# Antibody variants against a Caenorhabditis remanei F-box associated domain-containing protein

The antibody Fv covered a stretch of β-strands and adjoining loops on its target, an F-box associated domain-containing protein from Caenorhabditis remanei. This surface mixed aromatic side chains with polar and charged ones, many of them basic.

Target sequence: MDSYWFTLESLLACTCTTILLWESDLENKDLDEVLKKFKTGGFPNLELLKIQSRNIKNNRTKILGMNLRELNEMVIQTDDGLKKATIRHRYGRIEMSVNSSE

Starting Fv: VH: EVQLVESGGGLVQPGGSLRLSCAASGFTLSWSLVNWVRQAPGKGLEWVGQILIDGLDITTHYAESVKGRFTISRDDSKNSLYLQMNSLKTEDTAVYYCARSALDLKKPYYWGQGTTVTVSS VL: DIVMTQTPLSLSVTPGQPASISCKSSQSLDPIDGWGDLNWVLQKPGQSPQRLIYEISNRDSGVPDRFSGSGSGTDFTLKISRVEAEDVGVYYCMQDDELPTFGQGTKLEIK

Predicted complex (target, then binder):
Amino acid sequence: MDSYWFTLESLLACTCTTILLWESDLENKDLDEVLKKFKTGGFPNLELLKIQSRNIKNNRTKILGMNLRELNEMVIQTDDGLKKATIRHRYGRIEMSVNSSE
Amino acid sequence: EVQLVESGGGLVQPGGSLRLSCAASGFTLSWSLVNWVRQAPGKGLEWVGQILIDGLDITTHYAESVKGRFTISRDDSKNSLYLQMNSLKTEDTAVYYCARSALDLKKPYYWGQGTTVTVSS
Amino acid sequence: DIVMTQTPLSLSVTPGQPASISCKSSQSLDPIDGWGDLNWVLQKPGQSPQRLIYEISNRDSGVPDRFSGSGSGTDFTLKISRVEAEDVGVYYCMQDDELPTFGQGTKLEIK
Repeated sequence: MDSYWFTLESLLACTCTTILLWESDLENKDLDEVLKKFKTGGFPNLELLKIQSRNIKNNRTKILGMNLRELNEMVIQTDDGLKKATIRHRYGRIEMSVNSSE
Repeated sequence: EVQLVESGGGLVQPGGSLRLSCAASGFTLSWSLVNWVRQAPGKGLEWVGQILIDGLDITTHYAESVKGRFTISRDDSKNSLYLQMNSLKTEDTAVYYCARSALDLKKPYYWGQGTTVTVSS
Repeated sequence: DIVMTQTPLSLSVTPGQPASISCKSSQSLDPIDGWGDLNWVLQKPGQSPQRLIYEISNRDSGVPDRFSGSGSGTDFTLKISRVEAEDVGVYYCMQDDELPTFGQGTKLEIK
């Protein structure tokens, strides 16, 4: 599935349980914004996010204060502590799996 | 005019060692996934190992049949990769290819021409 | 490891006729389960392999439109609408969702 017509605004507004974006133009800064919104509870129904983007790569732009290597296999918890997400990164492939912390 | 060129193949006795090279021209190996794939005489393609270059990060993986015996490395100054093969077995006899995929899957997947390794007494 | 199983292993085709090659994976490659990174690779006689199809159905540049890929889940197909003499060789499916694995290959011959 191609997602060239997807914008960051569309992603941030999605209330889906599963979000799959292929060949997107999202950059490290966009992933940073997505993960920050997740931490504040901004994706209440999300269970799975998968992004394929040539513009998300191991460069100087930090994501939650980390580079992609540090982010890989990291567990990110929502600020309220109710949900956690495991982040996996491989070669322009980002997968975030969301589970209840309880 | 993009090329991958393998070299360093030859005849070697069981237990011996050999180093293959994969030289890239027309592009740099940054942000690349490069696989080593081999083909025994009369057989199909078999994955051997890979090196993932994601900016400054380098990660390698190997097939169980070669793990501990084969090592992939990079020489930045020559825009090249190496496959160090130690403790060679007759089962390692094959044509060895390097194949490169860019982060952008729409870009061509390049295969080298192959280099032949023969492990025989 | 994801096991890839091709059928048939050999195919003899009259020029101008269609051909179809099947590939089955041991686990789903659908985007929810994997990344859909199913490729078709052709090795012509005496040549290096070359990728024909990536991500199930996308033709690489320079690949004739008589080649088409399709499928989902665990079942994938490469079709050639009109086989030509230059299509002879061994066709492999290959997954790159995890560490790469290849099918056994399908040898296509002209009869």

All structures and binding outcomes here were computed, and none was measured. Residues are numbered sequentially along each chain. Each trial mutated the best design so far, called the template, and was compared with it.

## Trial 1: heavy-chain p.Lys106Tyr + light-chain p.Asp96Trp

Heavy-chain Lys106 in CDR-H3 formed a salt bridge with target Glu23, and light-chain Asp96 in CDR-L3 made a backbone hydrogen bond to target Arg93. Following their replacement with aromatic residues, the Fv was predicted to bind about as tightly as the template, which was kept.

Tyr106 only grazed target Gln52, Trp96 preserved the backbone bond, and heavy-chain Asp104 lost its packing against target Arg54. The Glu23 salt bridge appeared dispensable in this pairing.

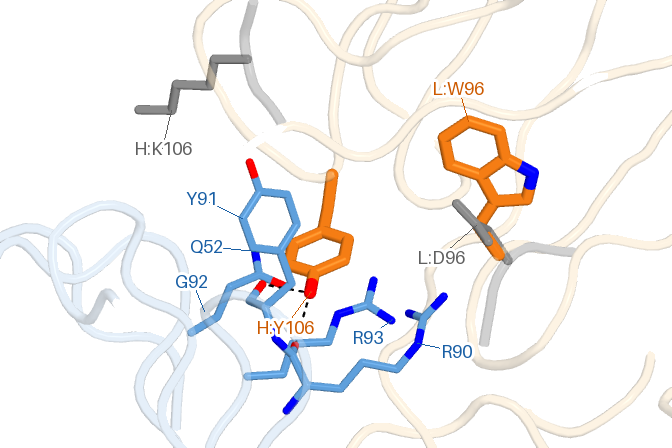
Heavy-chain p.Lys106Tyr + light-chain p.Asp96Trp, with old side chains (gray) overlaid on the new pose (orange) near target Gln52, Arg90 and Arg93 (blue). Here and below, any dashes link polar atoms that lie close in one sampled model; the text goes by what most predictions agree on, which may be fewer bonds.

## Trial 2: light-chain p.Pro31Leu

Light-chain Pro31 in CDR-L1 rested against target Trp22 and made a backbone hydrogen bond to target Lys50. In the model, leucine strongly disfavored complex formation, and it was dropped.

No reliable bound structure emerged. Proline restricts the backbone, so it may have held the loop in a shape that served both contacts.

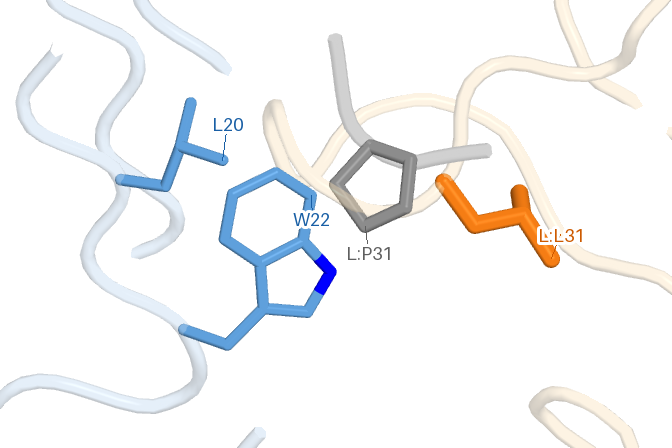
Light-chain p.Pro31Leu, overlaid on the template's pose beside target Leu20 and Trp22.

## Trial 3: heavy-chain p.Leu56Glu

Heavy-chain Leu56 in CDR-H2 had no consistent target contact. What glutamate produced was tighter predicted binding, and this variant became the template.

Glu56 merely brushed target Asn58, but heavy-chain Gln50 gained a hydrogen bond to target Arg90, and heavy-chain Leu103 gained packing against target Arg54. An acid may have suited the edge of this basic surface better than an unused hydrophobic group.

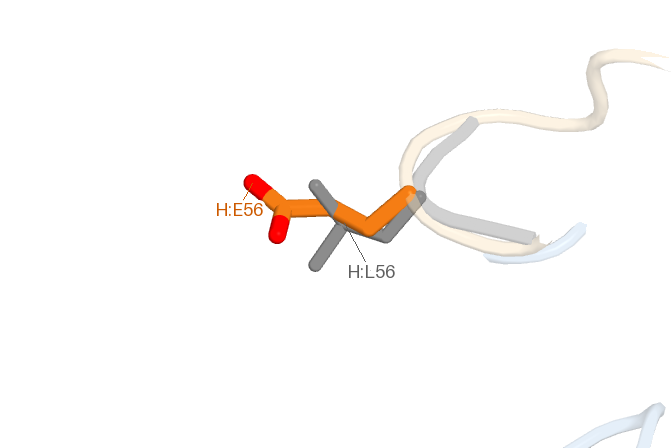
Heavy-chain p.Leu56Glu, with no target residue near enough to draw.

## Trial 4: light-chain p.Asp96Met

Light-chain Asp96, bonded through its backbone to target Arg93, was changed to methionine. The outcome was no real change in computed binding, and the template stayed.

Met96 kept the bond, as tryptophan had. A main-chain contact probably left the side chain free to vary here.

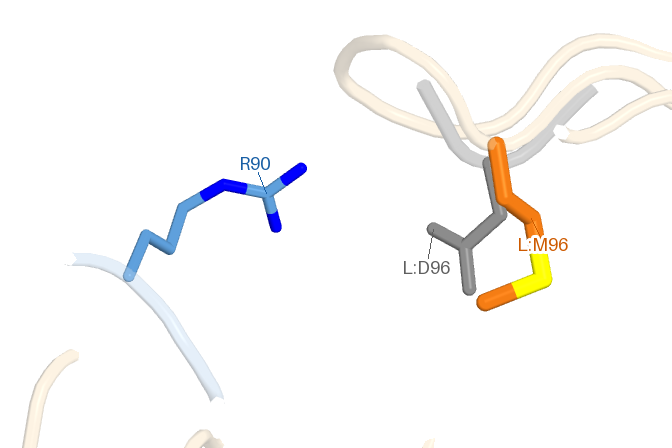
Light-chain p.Asp96Met beside target Arg90.

## Trial 5: light-chain p.Trp35Met + p.Glu55Thr

Light-chain Trp35 in CDR-L1 lay against target Trp22, Lys50, Ile51, Arg93 and Ile94. Light-chain Glu55 in CDR-L2 hydrogen-bonded to target Gln52, close to the like charge of target Glu23. Following both mutations, the Fv was expected to bind far less tightly, and neither was kept.

The variant could not be placed with confidence. Flexible methionine may have failed to replace the broad indole ring, although the threonine could also have contributed.

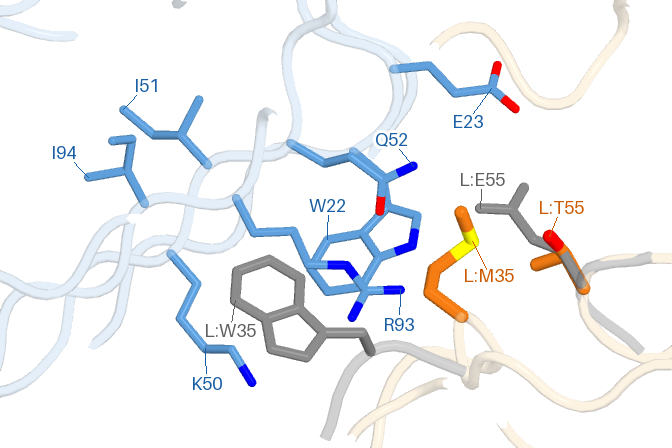
Light-chain p.Trp35Met + p.Glu55Thr, overlaid on the template's pose near target Trp22, Glu23, Lys50, Gln52 and Arg93.

## Trial 6: heavy-chain p.Leu103Asp + light-chain p.Trp35Tyr

Heavy-chain Leu103 in CDR-H3 packed against target Arg54, Lys57 and Tyr91, with a backbone hydrogen bond to the last. Light-chain Trp35 covered the strand patch around target Trp22. The pair was predicted to disfavor complex formation heavily and was discarded.

The bound arrangement was uncertain. Aspartate offers little nonpolar surface and tyrosine has a smaller ring system than tryptophan, so packing could have suffered at either site.

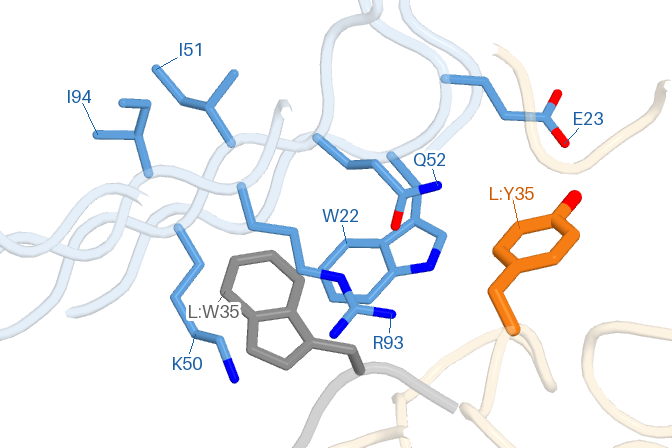
Light-chain p.Trp35Tyr, overlaid on the template's pose near target Trp22, Lys50 and Arg93.

## Trial 7: heavy-chain p.Asp57Asn + p.Leu103Glu

Heavy-chain Asp57 in CDR-H2 hydrogen-bonded to target Asn58 and formed a salt bridge with target Arg69, while heavy-chain Leu103 sat against target Arg54, Lys57 and Tyr91. What the two mutations produced was much weaker modelled binding, so the template stood.

No dependable complex was obtained. Asparagine removed the charge needed for the salt bridge, and glutamate may have suited the leucine's niche poorly despite its basic neighbors. The two effects could not be separated.

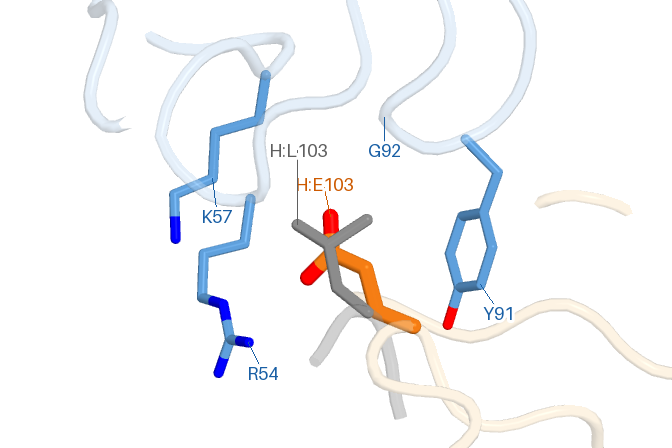
Heavy-chain p.Leu103Glu among target Arg54, Lys57 and Tyr91.

## Trial 8: light-chain p.Asp33His + p.Glu55Asn

Light-chain Asp33 in CDR-L1 scarcely reached target Lys50, and light-chain Glu55 bonded to target Gln52 near target Glu23. The outcome of replacing both acids was a predicted gain in binding, and both mutations entered the template.

His33 remained marginal. Asn55 gave up the hydrogen bond and lightly touched target Trp22 and Glu23, while heavy-chain Asp104 gained a salt bridge with target Arg54. Relief of repulsion from Glu23 was a plausible reason, but neither mutation was tested alone.

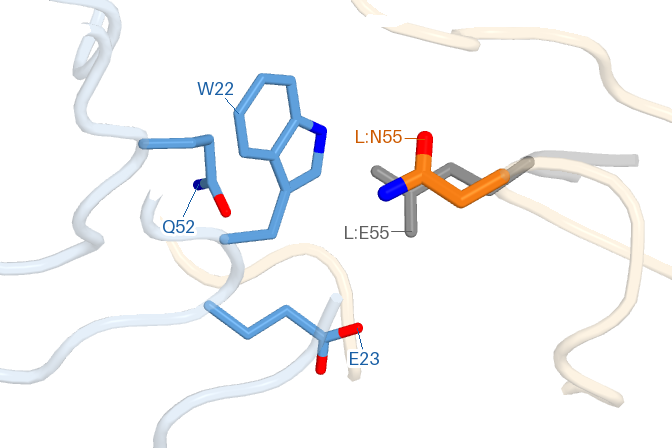
Light-chain p.Glu55Asn near target Trp22, Glu23 and Gln52.

## Trial 9: light-chain p.Trp35Ile + p.Asp37Glu

Besides its packing, light-chain Trp35 now made a backbone hydrogen bond to target Trp22. Its CDR-L1 neighbor Asp37 formed a salt bridge with target Arg93. Following the double mutation, the Fv was predicted to bind far less tightly, and the template was retained.

The model found no convincing placement. Isoleucine lacks a flat aromatic face, and the longer glutamate may have misaligned the salt bridge.

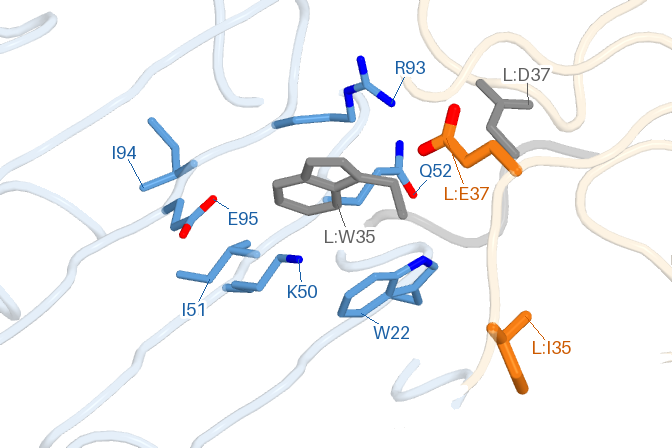
Light-chain p.Trp35Ile + p.Asp37Glu, overlaid on the template's pose near target Trp22, Lys50, Arg93 and Glu95.

## Trial 10: heavy-chain p.Asp54His

Heavy-chain Asp54 in CDR-H2 packed against target Asn58 and hydrogen-bonded to it through both backbone and side chain. As modelled, histidine sharply disfavored complex formation and was not adopted.

Its contacts could not be assigned reliably. A bulky imidazole probably could not reproduce the short carboxylate's fit against the target backbone.

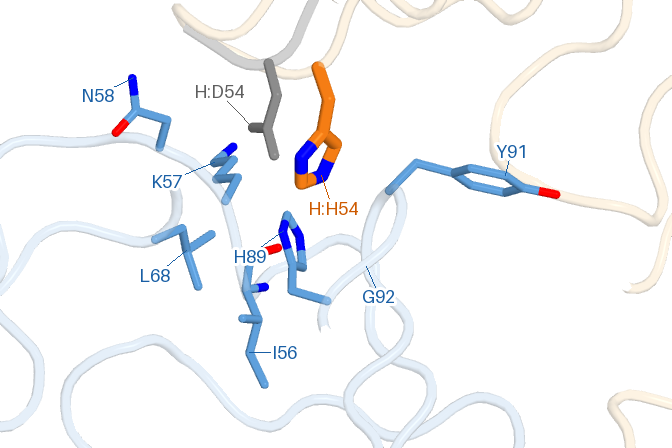
Heavy-chain p.Asp54His near target Lys57, Asn58 and Tyr91.

## Trial 11: heavy-chain p.Gln50Gly + p.Asp54Glu

In CDR-H2, heavy-chain Gln50 hydrogen-bonded to target Arg90, and Asp54 held target Asn58. What this pair produced was far weaker computed binding, leaving the template unchanged.

Gly50 made no lasting contact, whereas Glu54 still bonded to target Asn58 and also packed against target Lys57. Light-chain Asp96 gained bonds to target Arg90 and Tyr91, but heavy-chain Trp31, Leu33 and Ser101 lost their backbone hydrogen bonds to that tyrosine. Either mutation may have unsettled the fit around it.

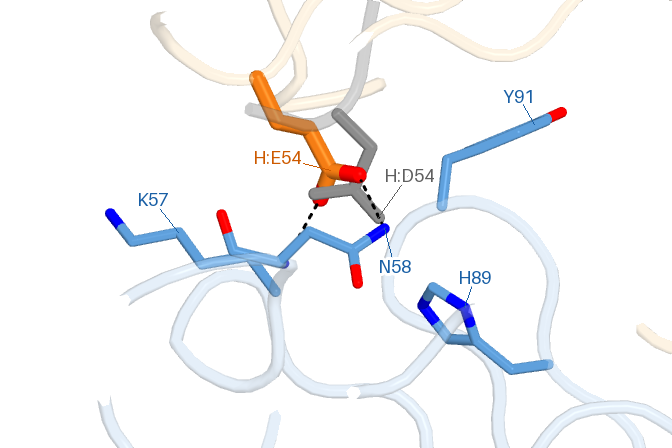
Heavy-chain p.Asp54Glu near target Lys57, Asn58, His89 and Tyr91.

## Trial 12: heavy-chain p.Gln50Glu + p.Asp104Met

Heavy-chain Gln50 bonded to target Arg90, and Asp104 in CDR-H3 formed a salt bridge with target Arg54. The outcome of mutating both was a large predicted loss of binding, and the variant was set aside.

Glu50 formed a salt bridge with target Arg90, and Met104 lay against target Tyr91. Heavy-chain Leu103 exchanged target Arg54 for Arg93, while heavy-chain Leu33 and Ser101 lost their backbone bonds to Tyr91. The new contacts apparently did not repay those lost.

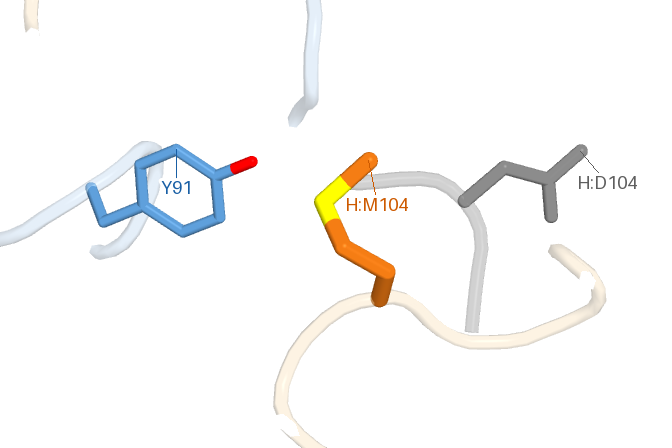
Heavy-chain p.Asp104Met beside target Tyr91, with the old binder overlaid on the new pose.

## Trial 13: light-chain p.Asp97Ser

Light-chain Asp97 in CDR-L3 made a backbone hydrogen bond to target Arg93. Following the change to serine, the Fv was expected to bind much less tightly, so aspartate stayed.

No trustworthy pose resulted. The backbone contact did not explain the loss, although the negative charge may have mattered near target Arg90 and Arg93.

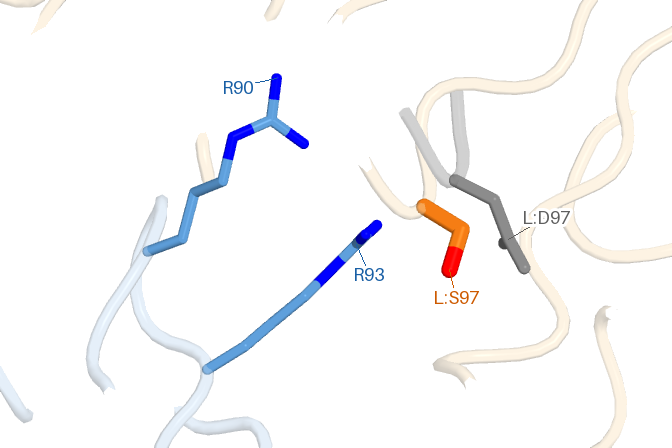
Light-chain p.Asp97Ser near target Arg90 and Arg93.

## Trial 14: heavy-chain p.Glu56Asp + light-chain p.Asp96Met

Heavy-chain Glu56 skimmed target Asn58, and light-chain Asp96 made its backbone bond to target Arg93. Together, the mutations were predicted to favor complex formation, and the variant became the template.

Both contacts persisted, and heavy-chain Ser32 gained a backbone hydrogen bond to target Tyr91, which may have helped. Met96 alone had made little difference on an earlier template, so the gain could have reflected Asp56, the combination or the changed background.

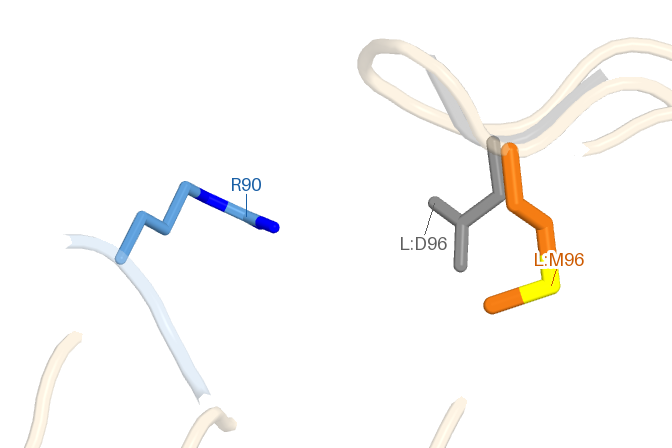
Light-chain p.Asp96Met next to target Arg90.

## Trial 15: heavy-chain p.Leu103Ile + light-chain p.Ile32Val

Heavy-chain Leu103 packed against target Arg54, Lys57 and Tyr91, while light-chain Ile32 in CDR-L1 grazed target Thr18, Leu20, Leu48 and Lys50. What these mutations produced was essentially unaltered predicted binding, and the template was kept.

Ile103 preserved leucine's contacts, and Val32 remained peripheral. Heavy-chain Asp56 gained a hydrogen bond to target Asn58, while heavy-chain Leu105 lost its packing against target Gln52 and light-chain Tyr54 its bond to target Glu23. Similar aliphatic side chains seemed to serve about equally well.

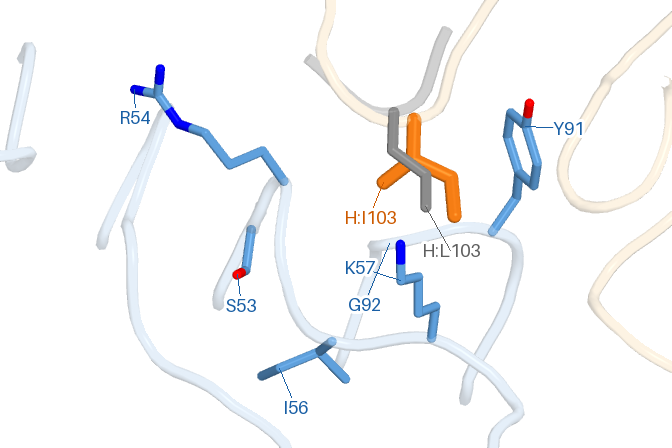
Heavy-chain p.Leu103Ile among target Arg54, Lys57 and Tyr91.

## Heavy-chain p.Leu56Asp + light-chain p.Asp33His + p.Glu55Asn + p.Asp96Met

The best design came from trial 14. Its interface was confidently modelled, and its predicted binding ranked far above that of the starting Fv.

Final Fv: VH: EVQLVESGGGLVQPGGSLRLSCAASGFTLSWSLVNWVRQAPGKGLEWVGQILIDGDDITTHYAESVKGRFTISRDDSKNSLYLQMNSLKTEDTAVYYCARSALDLKKPYYWGQGTTVTVSS VL: DIVMTQTPLSLSVTPGQPASISCKSSQSLDPIHGWGDLNWVLQKPGQSPQRLIYNISNRDSGVPDRFSGSGSGTDFTLKISRVEAEDVGVYYCMQMDELPTFGQGTKLEIK

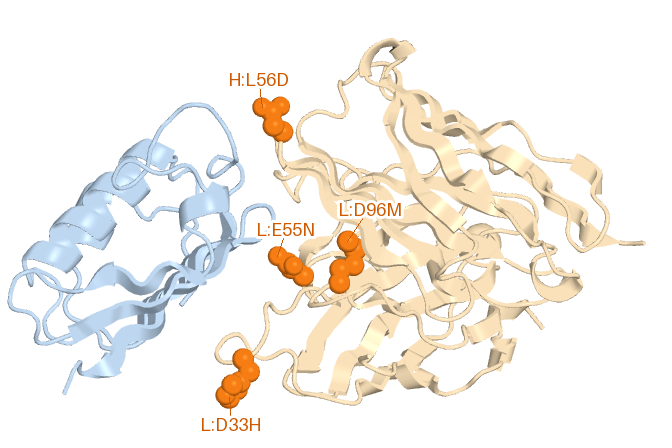
The final complex, with the target pale blue, the binder pale orange and side chains differing from the start as orange spheres.

## What the target wanted from a binder

On the target's strands, the predictions favored light-chain Pro31 and a broad aromatic Trp35 against target Trp22 and Lys50, with light-chain Asp37 and Asp97 at target Arg93. On its loops, they favored a short heavy-chain Asp54 at target Asn58, leucine or isoleucine at heavy-chain position 103, heavy-chain Asp104 at target Arg54, and heavy-chain backbone bonds around target Tyr91. Heavy-chain Gln50 supplied a hydrogen bond to nearby target Arg90.

At the margins, the better-ranked designs carried an acid at heavy-chain position 56 and histidine and asparagine at light-chain positions 33 and 55, while light-chain position 96 tolerated varied side chains. The clearest changes to avoid, each tested alone, were light-chain p.Pro31Leu, light-chain p.Asp97Ser and heavy-chain p.Asp54His. Shrinking light-chain Trp35, placing an acid at heavy-chain position 103, or replacing light-chain Asp37 or heavy-chain Gln50, Asp57 or Asp104 was also disfavored in the predictions, though only on the evidence of paired mutations.